Scientist: How does a nanobody grip a site where greasy side chains lie among charged groups and exposed backbone? Covering the former sheds water favourably, but burying the latter costs energy unless they find partners. Our target is a bacterial TOBE domain protein.

Its sequence is: MKTSARNQFEGKVVELIEGAVMTEVKVDVSDSVHVCATITNEGKEFLGLKVGDTVGAIIKASSIILSKSKLKTSARNNIQGSVSEVIRGAVNSEVKISIGNSVVCAVVTNESVDDLSIAKGDNIYAIFKASSVILVA

The starting nanobody is: QLQLQESGPGLVKPSETLSLTCTVSGGSVRTFLIAWGWIRQPPGKGLEWIGHIIALPYTEYEPSLENRVTISVDTSKNQFSLKLSSVTAADTAVYYCARKQFLRPYDHRGQGTLVTVSS

This is the structural model for those sequences.
């Protein structure tokens, strides 16, 4: 079932910024690609996270917003790439985006693909919230 | 070296809960980026993935089983477990516990234990 597609990365914790109840985690996932995650302080302690640790990062393909324009948003992840493949399904399309040496998959409606004229070779921005990133260790 | 051993009842009545434990030796269930999983093989069929847990409770389950499956870890006993509720004869199988590294195939498996669902 394509609606359950996930992006899974192994990466290194390069920054932890602890607030009162939440910690912002910056993960280096490959070749200058950084993913920002937000977890509770309790989750940080449960995982035993420290700078330098290797972690897994999981982002649902359906949680990724696509834009052809660079947008200013409250989402902490806004990563530029190029469309490498568009796979049209019955209702939804899988859009594969090359970002450095990595591939990010987004699942969006067919209407969105048509409305934005998303095609192979396009410059595109993958946008997702830090709270949508699941950290595993 | 790392070893996995299944334990639990070999016979379970219909509508009850199948409960299995996997004891891990030669390693820790609380190891970074290791997933602990359950796989089964019904008679005359291929292997079916049930689910897995990364020890810092992120779980994934086979969608058709999701409503009946719980996988959990007991770090004090260095074990992980499977509970499959509301069993029927279709749940009769050899059950295996298994280990994988994140983003990699399963690389260790127990010997398996037969669980028969029968009145």
């Amino acid at each position: 079932m394509k609606t359950s597609a996930r992006n899974q990365f192994e990466g290194k914790v390069v920054e932890l910024i602890e607030g009162a109840v939440m910690t912002e985690v910056k993960v280096d996932v490959s070749d200058s690609v950084h993913v920002c995650a937000t977890i509770t302080n309790e989750g940080k302690e449960f995982l035993g996270l420290k700078v330098g640790d290797t972690v897994g990062a999981i982002i649902k393909a359906s949680s990724i917003i696509l834009s052809k324009s660079k947008l200013k948003t409250s989402a902490r992840n806004n990563i530029q790439g190029s469309v490498s493949e568009v796979i049209r399904g019955a209702v939804n399309s899988e859009v594969k985006i090359s970002i450095g040496n990595s591939v990010v998959c987004a699942v969006v409606t067919n209407e969105s693909v048509d409305d934005l004229s998303i095609a192979k070779g396009d410059n595109i921005y993958a946008i997702f919230k830090a709270s949508s990133v699941i950290l595993v260790a | 070296q790392l070893q996995l051993q299944e334990s639990g009842p070999g016979l379970v009545k219909p509508s009850e809960t199948l409960s299995l434990t996997c004891t891990v030796s030669g390693g820790s269930v609380r190891t970074f980026l290791i997933a602990w999983g359950w796989i089964r093989q019904p008679p005359g069929k291929g292997l079916e993935w049930i689910g897995h847990i990364i020890a810092l409770p992120y779980t994934e389950y086979e969608p058709s089983l999701e409503n009946r499956v719980t996988i959990s870890v007991d770090t004090s006993k260095n074990q992980f477990s499977l509970k499959l509720s509301s069993v029927t004869a279709a749940d009769t199988a050899v059950y295996y516990c298994a280990r994988k590294q994140f983003l990699r195939p399963y690389d260790h498996r127990g010997q398996g234990t037969l669980v028969t669902v029968s009145s």

Colleague: Every structure and effect here is predicted, and none comes from measurement. Residues are numbered sequentially along each chain, without an antibody numbering scheme. Each step mutates the working design, meaning the best so far.

Scientist: Start with Y58M in CDR2. The binder's Y58 rests against the target's I58, I134 and V136. How does the variant bind?

Colleague: More weakly than the starting design, by prediction, so we keep Y58. No reliable pose emerges, but a flexible methionine may cover that hydrophobic strand surface less well than a broad ring.

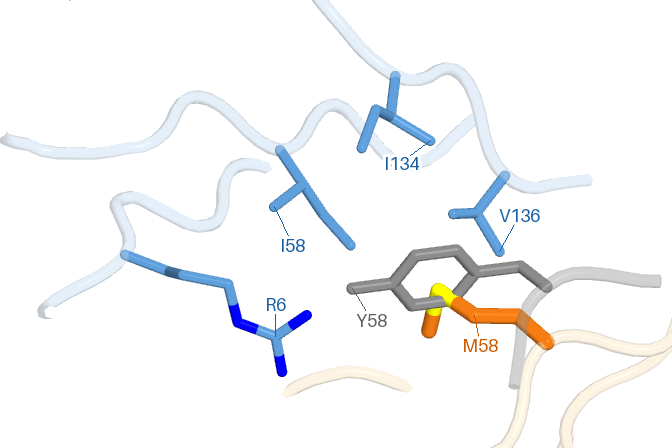
Y58M beside target R6, I58, I134 and V136, with the old side chain gray, the new one orange and target residues blue. Only one of the repeated predictions is pictured each time, with dashes for its possible hydrogen bonds; some don't hold up in repeat predictions, and the text doesn't count them.

Scientist: In CDR1, F32 touches the target's D53 and A137. Is F32K expected to enhance or reduce affinity?

Colleague: It is expected to enhance it, and joins the working design. K32 keeps only the A137 contact, while packing against target E10 passes from the binder's L33 to L103. Lysine may suit this acidic neighbourhood better, though no salt bridge appears.

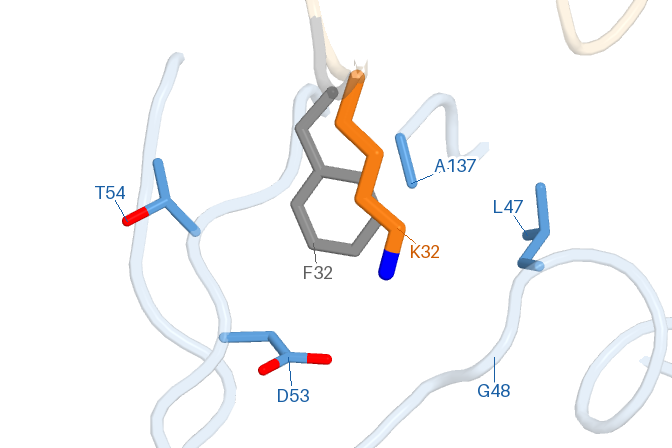
F32K with target L47, G48, D53, T54 and A137.

Scientist: P57 in CDR2 leans on F46, in a target helix. Does P57M gain or lose affinity?

Colleague: Neither, in the prediction, so proline stays. M57 reaches target F46 and L47, the binder's A55 meets target V136, and its L33 forms a backbone hydrogen bond with target A137. Extra contacts need not add up to a benefit.

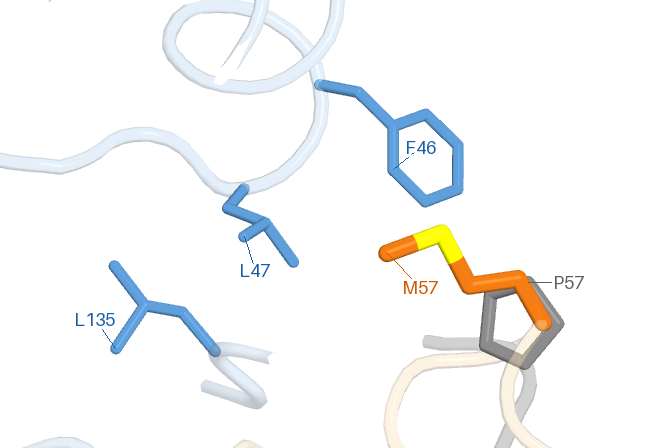
P57M with target F46, L47 and L135.

Scientist: What does L56M+E60M do? Both are in CDR2, where L56 contacts target F46, L47 and A137, and E60 at this stage only grazes target R6 and Q8.

Colleague: It leaves predicted binding about unchanged and is not kept. M56 retains L47 and A137 but loses F46, while M60 brushes Q8. Exchanging similar hydrophobic side chains and altering a marginal contact plausibly costs little.

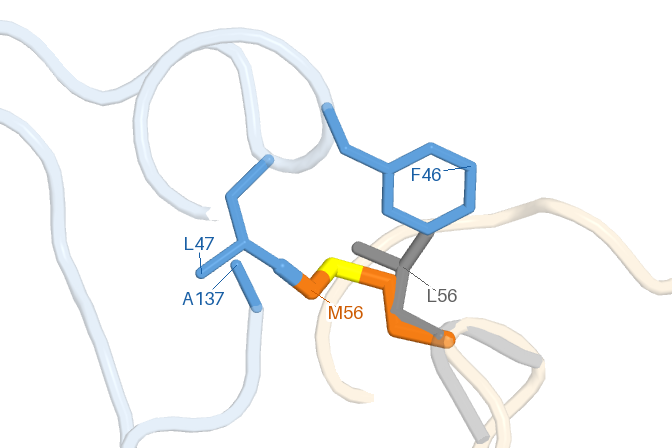
L56M with target F46, L47 and A137.

Scientist: L33 in CDR1 sits against target T54, V55, V136 and A137. How does L33Y affect the favourability of binding?

Colleague: Computed favourability goes down, so leucine stays. Y33 hydrogen-bonds to target E10 and, through its backbone, to A137. The binder's K32 gains bonds to target G48 and D53, and its R104 pairs with E10. However, position 33 loses V136, and the binder's P57 leaves target F46. The new polar bonds may not repay the lost hydrophobic packing.

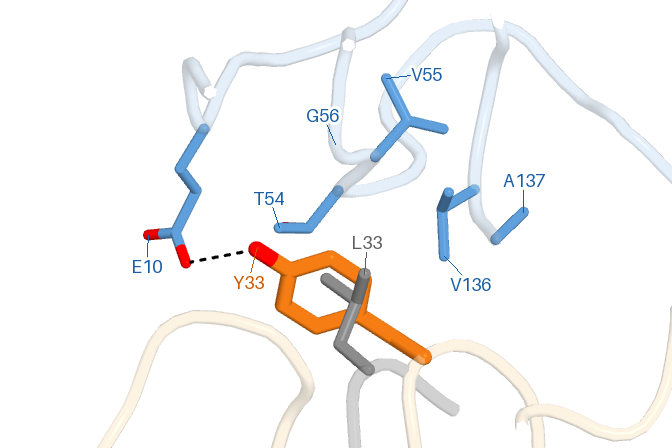
L33Y with target E10, T54, V55, G56, V136 and A137.

Scientist: What happens with I54V+Y58D in CDR2? I54 touches target V136, and Y58 now hydrogen-bonds to target R6 besides covering its hydrophobic patch.

Colleague: Predicted affinity falls sharply, and the pair is dropped. There is no trustworthy pose. I suspect the cost of placing a carboxylate against nonpolar side chains, but this step cannot separate the two mutations.

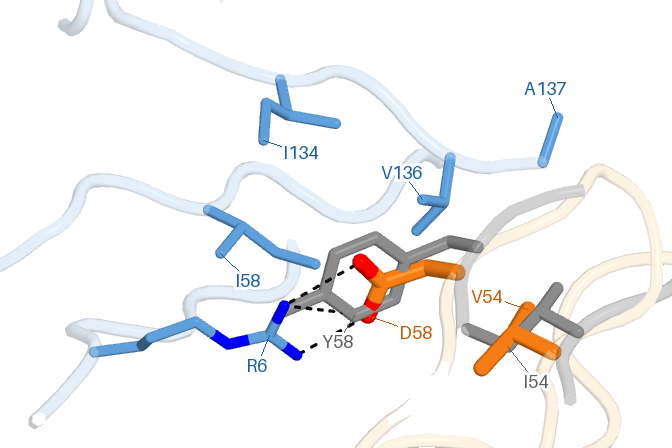
I54V+Y58D with target R6, I58, I134, V136 and A137.

Scientist: Take P57R+K100R. P57 contacts target F46, while K100 in CDR3 has no consistent partner on the target. How does this variant compare?

Colleague: It is predicted to bind more tightly, and both mutations carry forward. R57 keeps F46 and forms a salt bridge with target E42, while R100 still lacks a steady partner. The binder's L33 gains a backbone hydrogen bond to target A137, and its A55 meets target V136. The salt bridge is a tempting explanation, but neither mutation is tested alone.

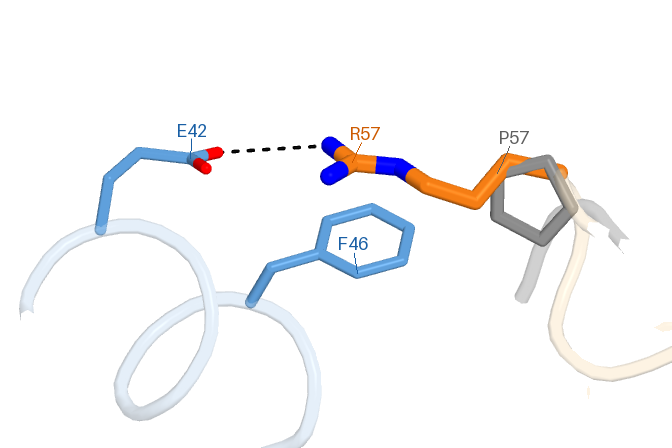
P57R with target E42 and F46.

Scientist: A55 in CDR2 touches target V136, and F102 in CDR3 lies over target Q8, G56, I58 and V136. Should A55I+F102V enhance or reduce affinity?

Colleague: It is expected to reduce it greatly, so neither is kept. Without a dependable pose, I can only suggest that isoleucine crowds a tight spot, that valine cannot span the surface the ring covers, or both.

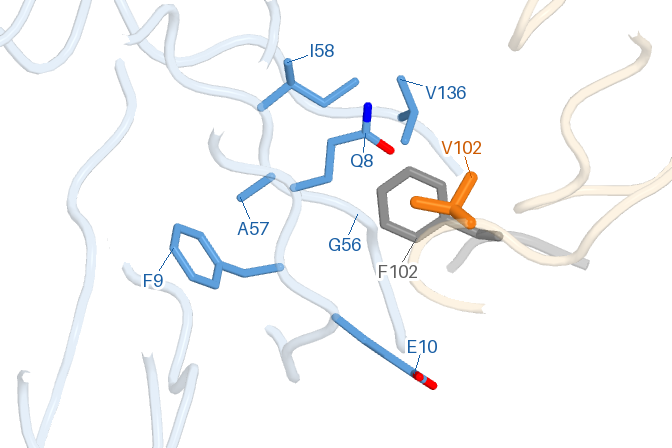
F102V with target Q8, F9, E10, G56, A57, I58 and V136.

Scientist: R104 in CDR3 only skims the target's E10. Does R104E lose or gain affinity?

Colleague: It loses a great deal of predicted affinity, so arginine stays. E104 makes no lasting target contact, and contacts alone don't explain so large an effect. Reversing the charge near E10 may introduce repulsion, which acts without touching.

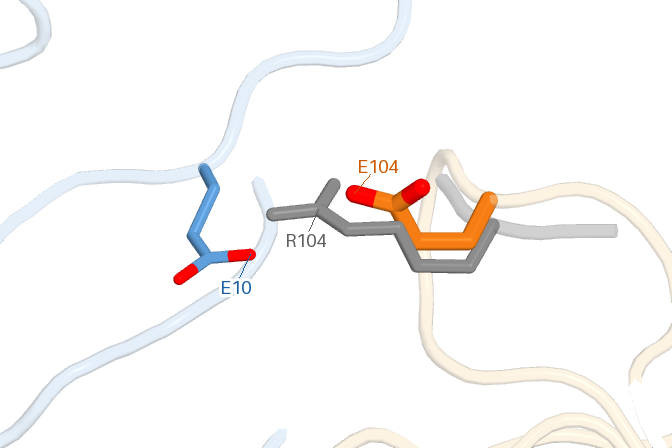
R104E with target E10.

Scientist: The binder's I54 and A55 both rest on target V136. What does I54M+A55V do?

Colleague: It impairs modelled binding and is set aside. Both residues still touch V136, and the new valine also reaches target L47 and A137. The contacts show no obvious defect, though a longer or bulkier side chain may fit less comfortably here.

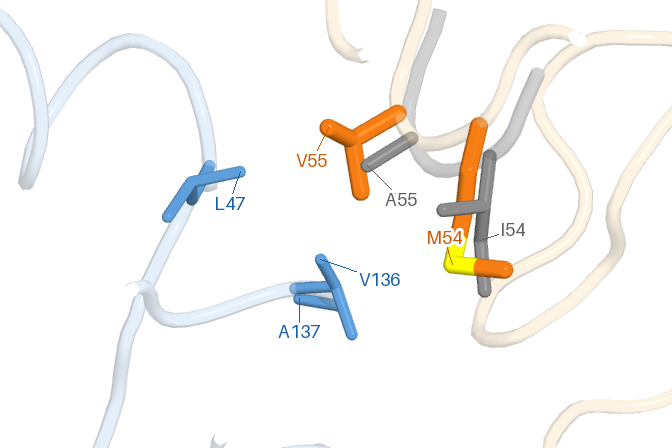
I54M+A55V with target L47, V136 and A137.

Scientist: The binder's R57 pairs with target E42 and lies against F46. How does R57N affect the favourability of binding?

Colleague: It is essentially unaffected in the prediction, and R57 remains. N57 keeps F46 but gives up the salt bridge. That suggests the bridge is worth little, perhaps because water competes for both charges, and cautions against crediting it for the P57R+K100R gain.

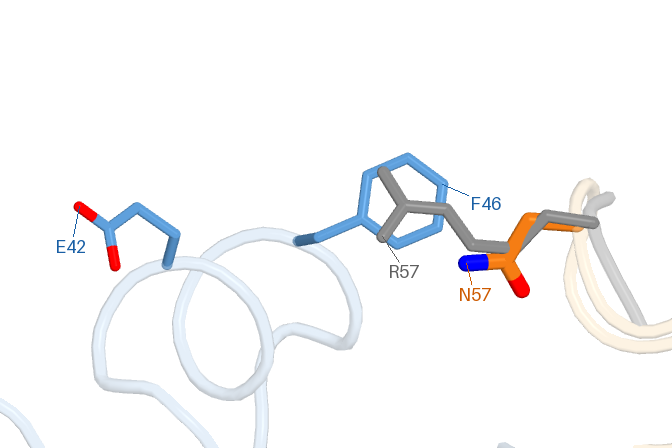
R57N with target E42 and F46.

Scientist: What happens to affinity with Y58L? The tyrosine bonds to target R6 and covers I58, I134 and V136.

Colleague: Predicted affinity falls, so tyrosine stays. Leucine hardly reaches those hydrophobic residues and cannot bond to R6. The binder's K32 gains a salt bridge to target D53, but its R57 loses target E42 and its F102 loses target Q8. As with methionine, being hydrophobic seems insufficient without tyrosine's shape and hydroxyl.

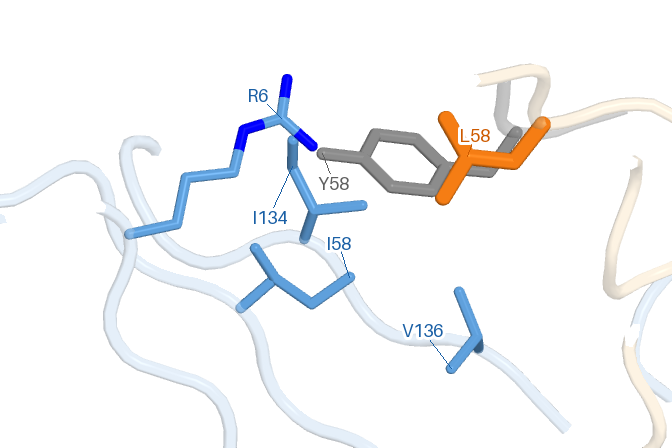
Y58L with target R6, I58, I134 and V136.

Scientist: How does L33W+Y58M bind? Y58 has those same partners, and L33 contacts target T54, V55, V136 and A137, with a backbone bond to A137.

Colleague: Far more weakly than the working design, by prediction, so it is discarded. No convincing pose is found. Y58M is already unfavourable alone in the starting design, and tryptophan may add crowding where tyrosine also fares poorly.

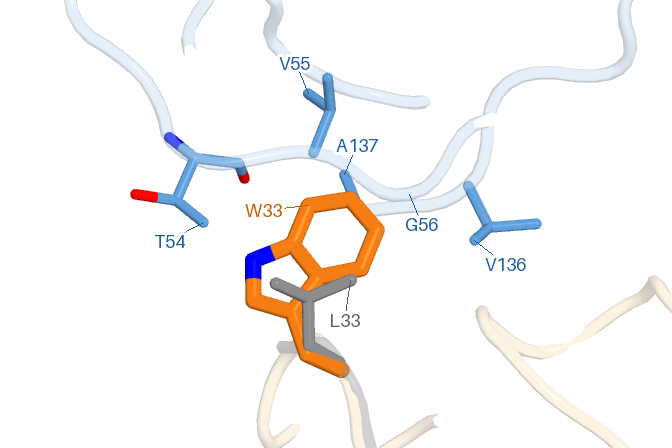
L33W laid onto the earlier design's pose, with target T54, V55, G56, V136 and A137.

Scientist: Is K32Y+F102H likely to enhance or reduce affinity? K32 now hydrogen-bonds to the backbone of target L47 and touches A137, while F102 covers target Q8, G56, I58 and V136.

Colleague: A large reduction is expected, and we keep neither. The variant cannot be placed with confidence. Tyrosine returns a ring to a position where lysine outperforms phenylalanine, and histidine brings polarity to a largely nonpolar patch. Either could be responsible.

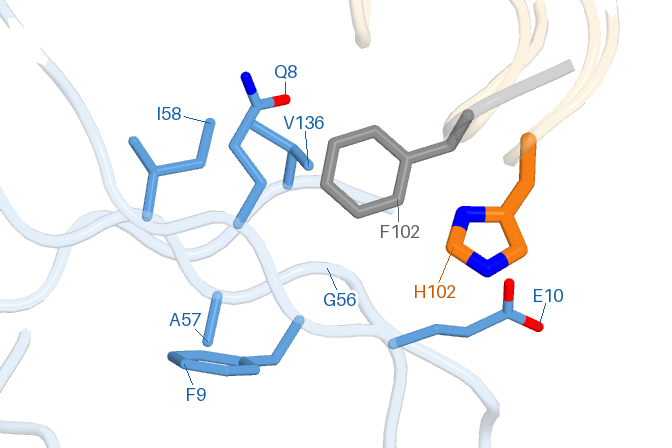
F102H laid onto the earlier design's pose, with target Q8, F9, E10, G56, A57, I58 and V136.

Scientist: Back in CDR2, A55 sits on target V136. Does A55S gain or lose affinity?

Colleague: It gains predicted affinity and enters the working design. S55 keeps V136 and adds a hydrogen bond to the backbone of target A137. Serine probably satisfies that polar group while staying small, whereas the variants with valine or isoleucine here, each alongside another mutation, fare worse.

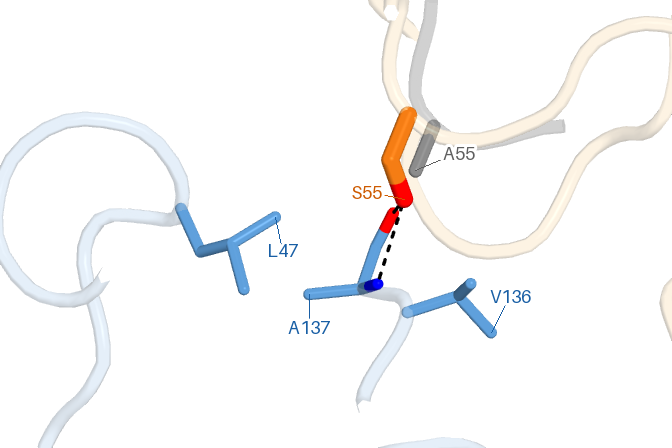
A55S with target L47, V136 and A137.

Scientist: L103 in CDR3 lies along the target's Q8, F9 and E10. What does L103Y do to binding?

Colleague: It severely impairs predicted binding, so leucine stays. The pose is too uncertain to read contacts from, but the longer, rigid ring may not fit against this strand.

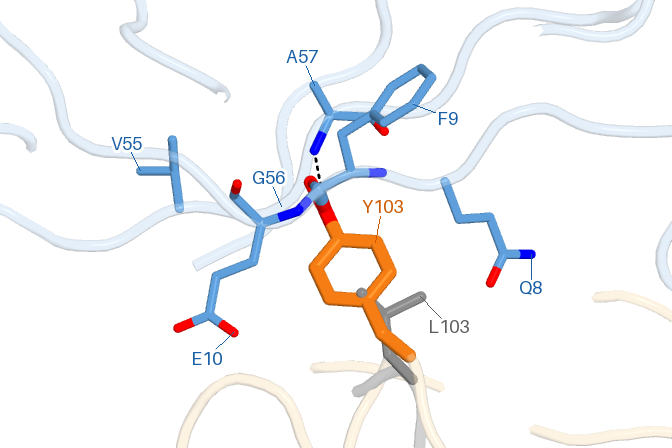
L103Y with target Q8, F9, E10, V55, G56 and A57.

Scientist: I54 in CDR2 contacts target V136. How does I54D affect the favourability of binding?

Colleague: Computed favourability goes down steeply, and isoleucine is retained. No credible pose results. Aspartate would presumably have to shed water beside a valine that offers its charge nothing in return.

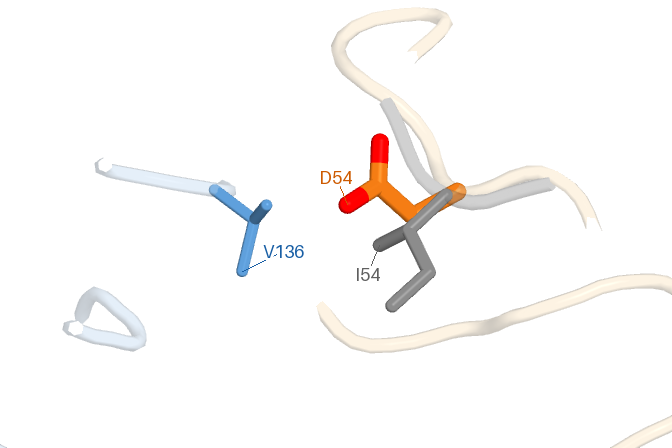
I54D laid onto the earlier design's pose, with target V136.

Scientist: Which design comes out best overall?

Colleague: The one carrying F32K+A55S+P57R+K100R. It is predicted to bind far better than the start, with moderate confidence in the modelled interface.

Its sequence is: QLQLQESGPGLVKPSETLSLTCTVSGGSVRTKLIAWGWIRQPPGKGLEWIGHIISLRYTEYEPSLENRVTISVDTSKNQFSLKLSSVTAADTAVYYCARRQFLRPYDHRGQGTLVTVSS

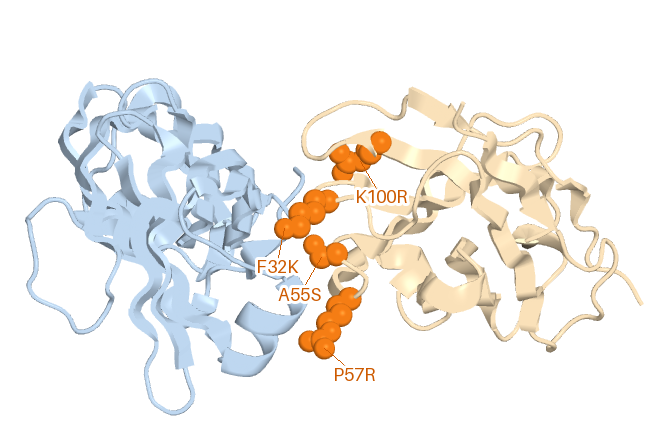
The whole final complex, with the target pale blue, the binder pale orange and side chains that differ from the start as orange spheres.

Scientist: So what does this target want from a binder?

Colleague: The predictions favour closely fitted hydrophobic packing around the target's V136, supplied by the binder's L33, I54, Y58 and F102, with L103 along the target's Q8 to E10. That means aliphatic side chains at binder positions 33, 54 and 103, and tyrosine at 58, where it can also bond to target R6. Phenylalanine seems preferred at 102, though it is only changed in pairs.

Around that core, they favour lysine at binder position 32, a small hydrogen-bonding serine at 55, and arginine at 104 near target E10. Position 57 is tolerant, 56 and 60 accept methionine together, and the contribution of R100 is unresolved.

They disfavour large rings at 33 and 103, losing the ring at 58, negative charge at 54 or 104, and probably bulk at 55. Added contacts alone are a poor guide, especially when they come at the expense of packing on the target's V136.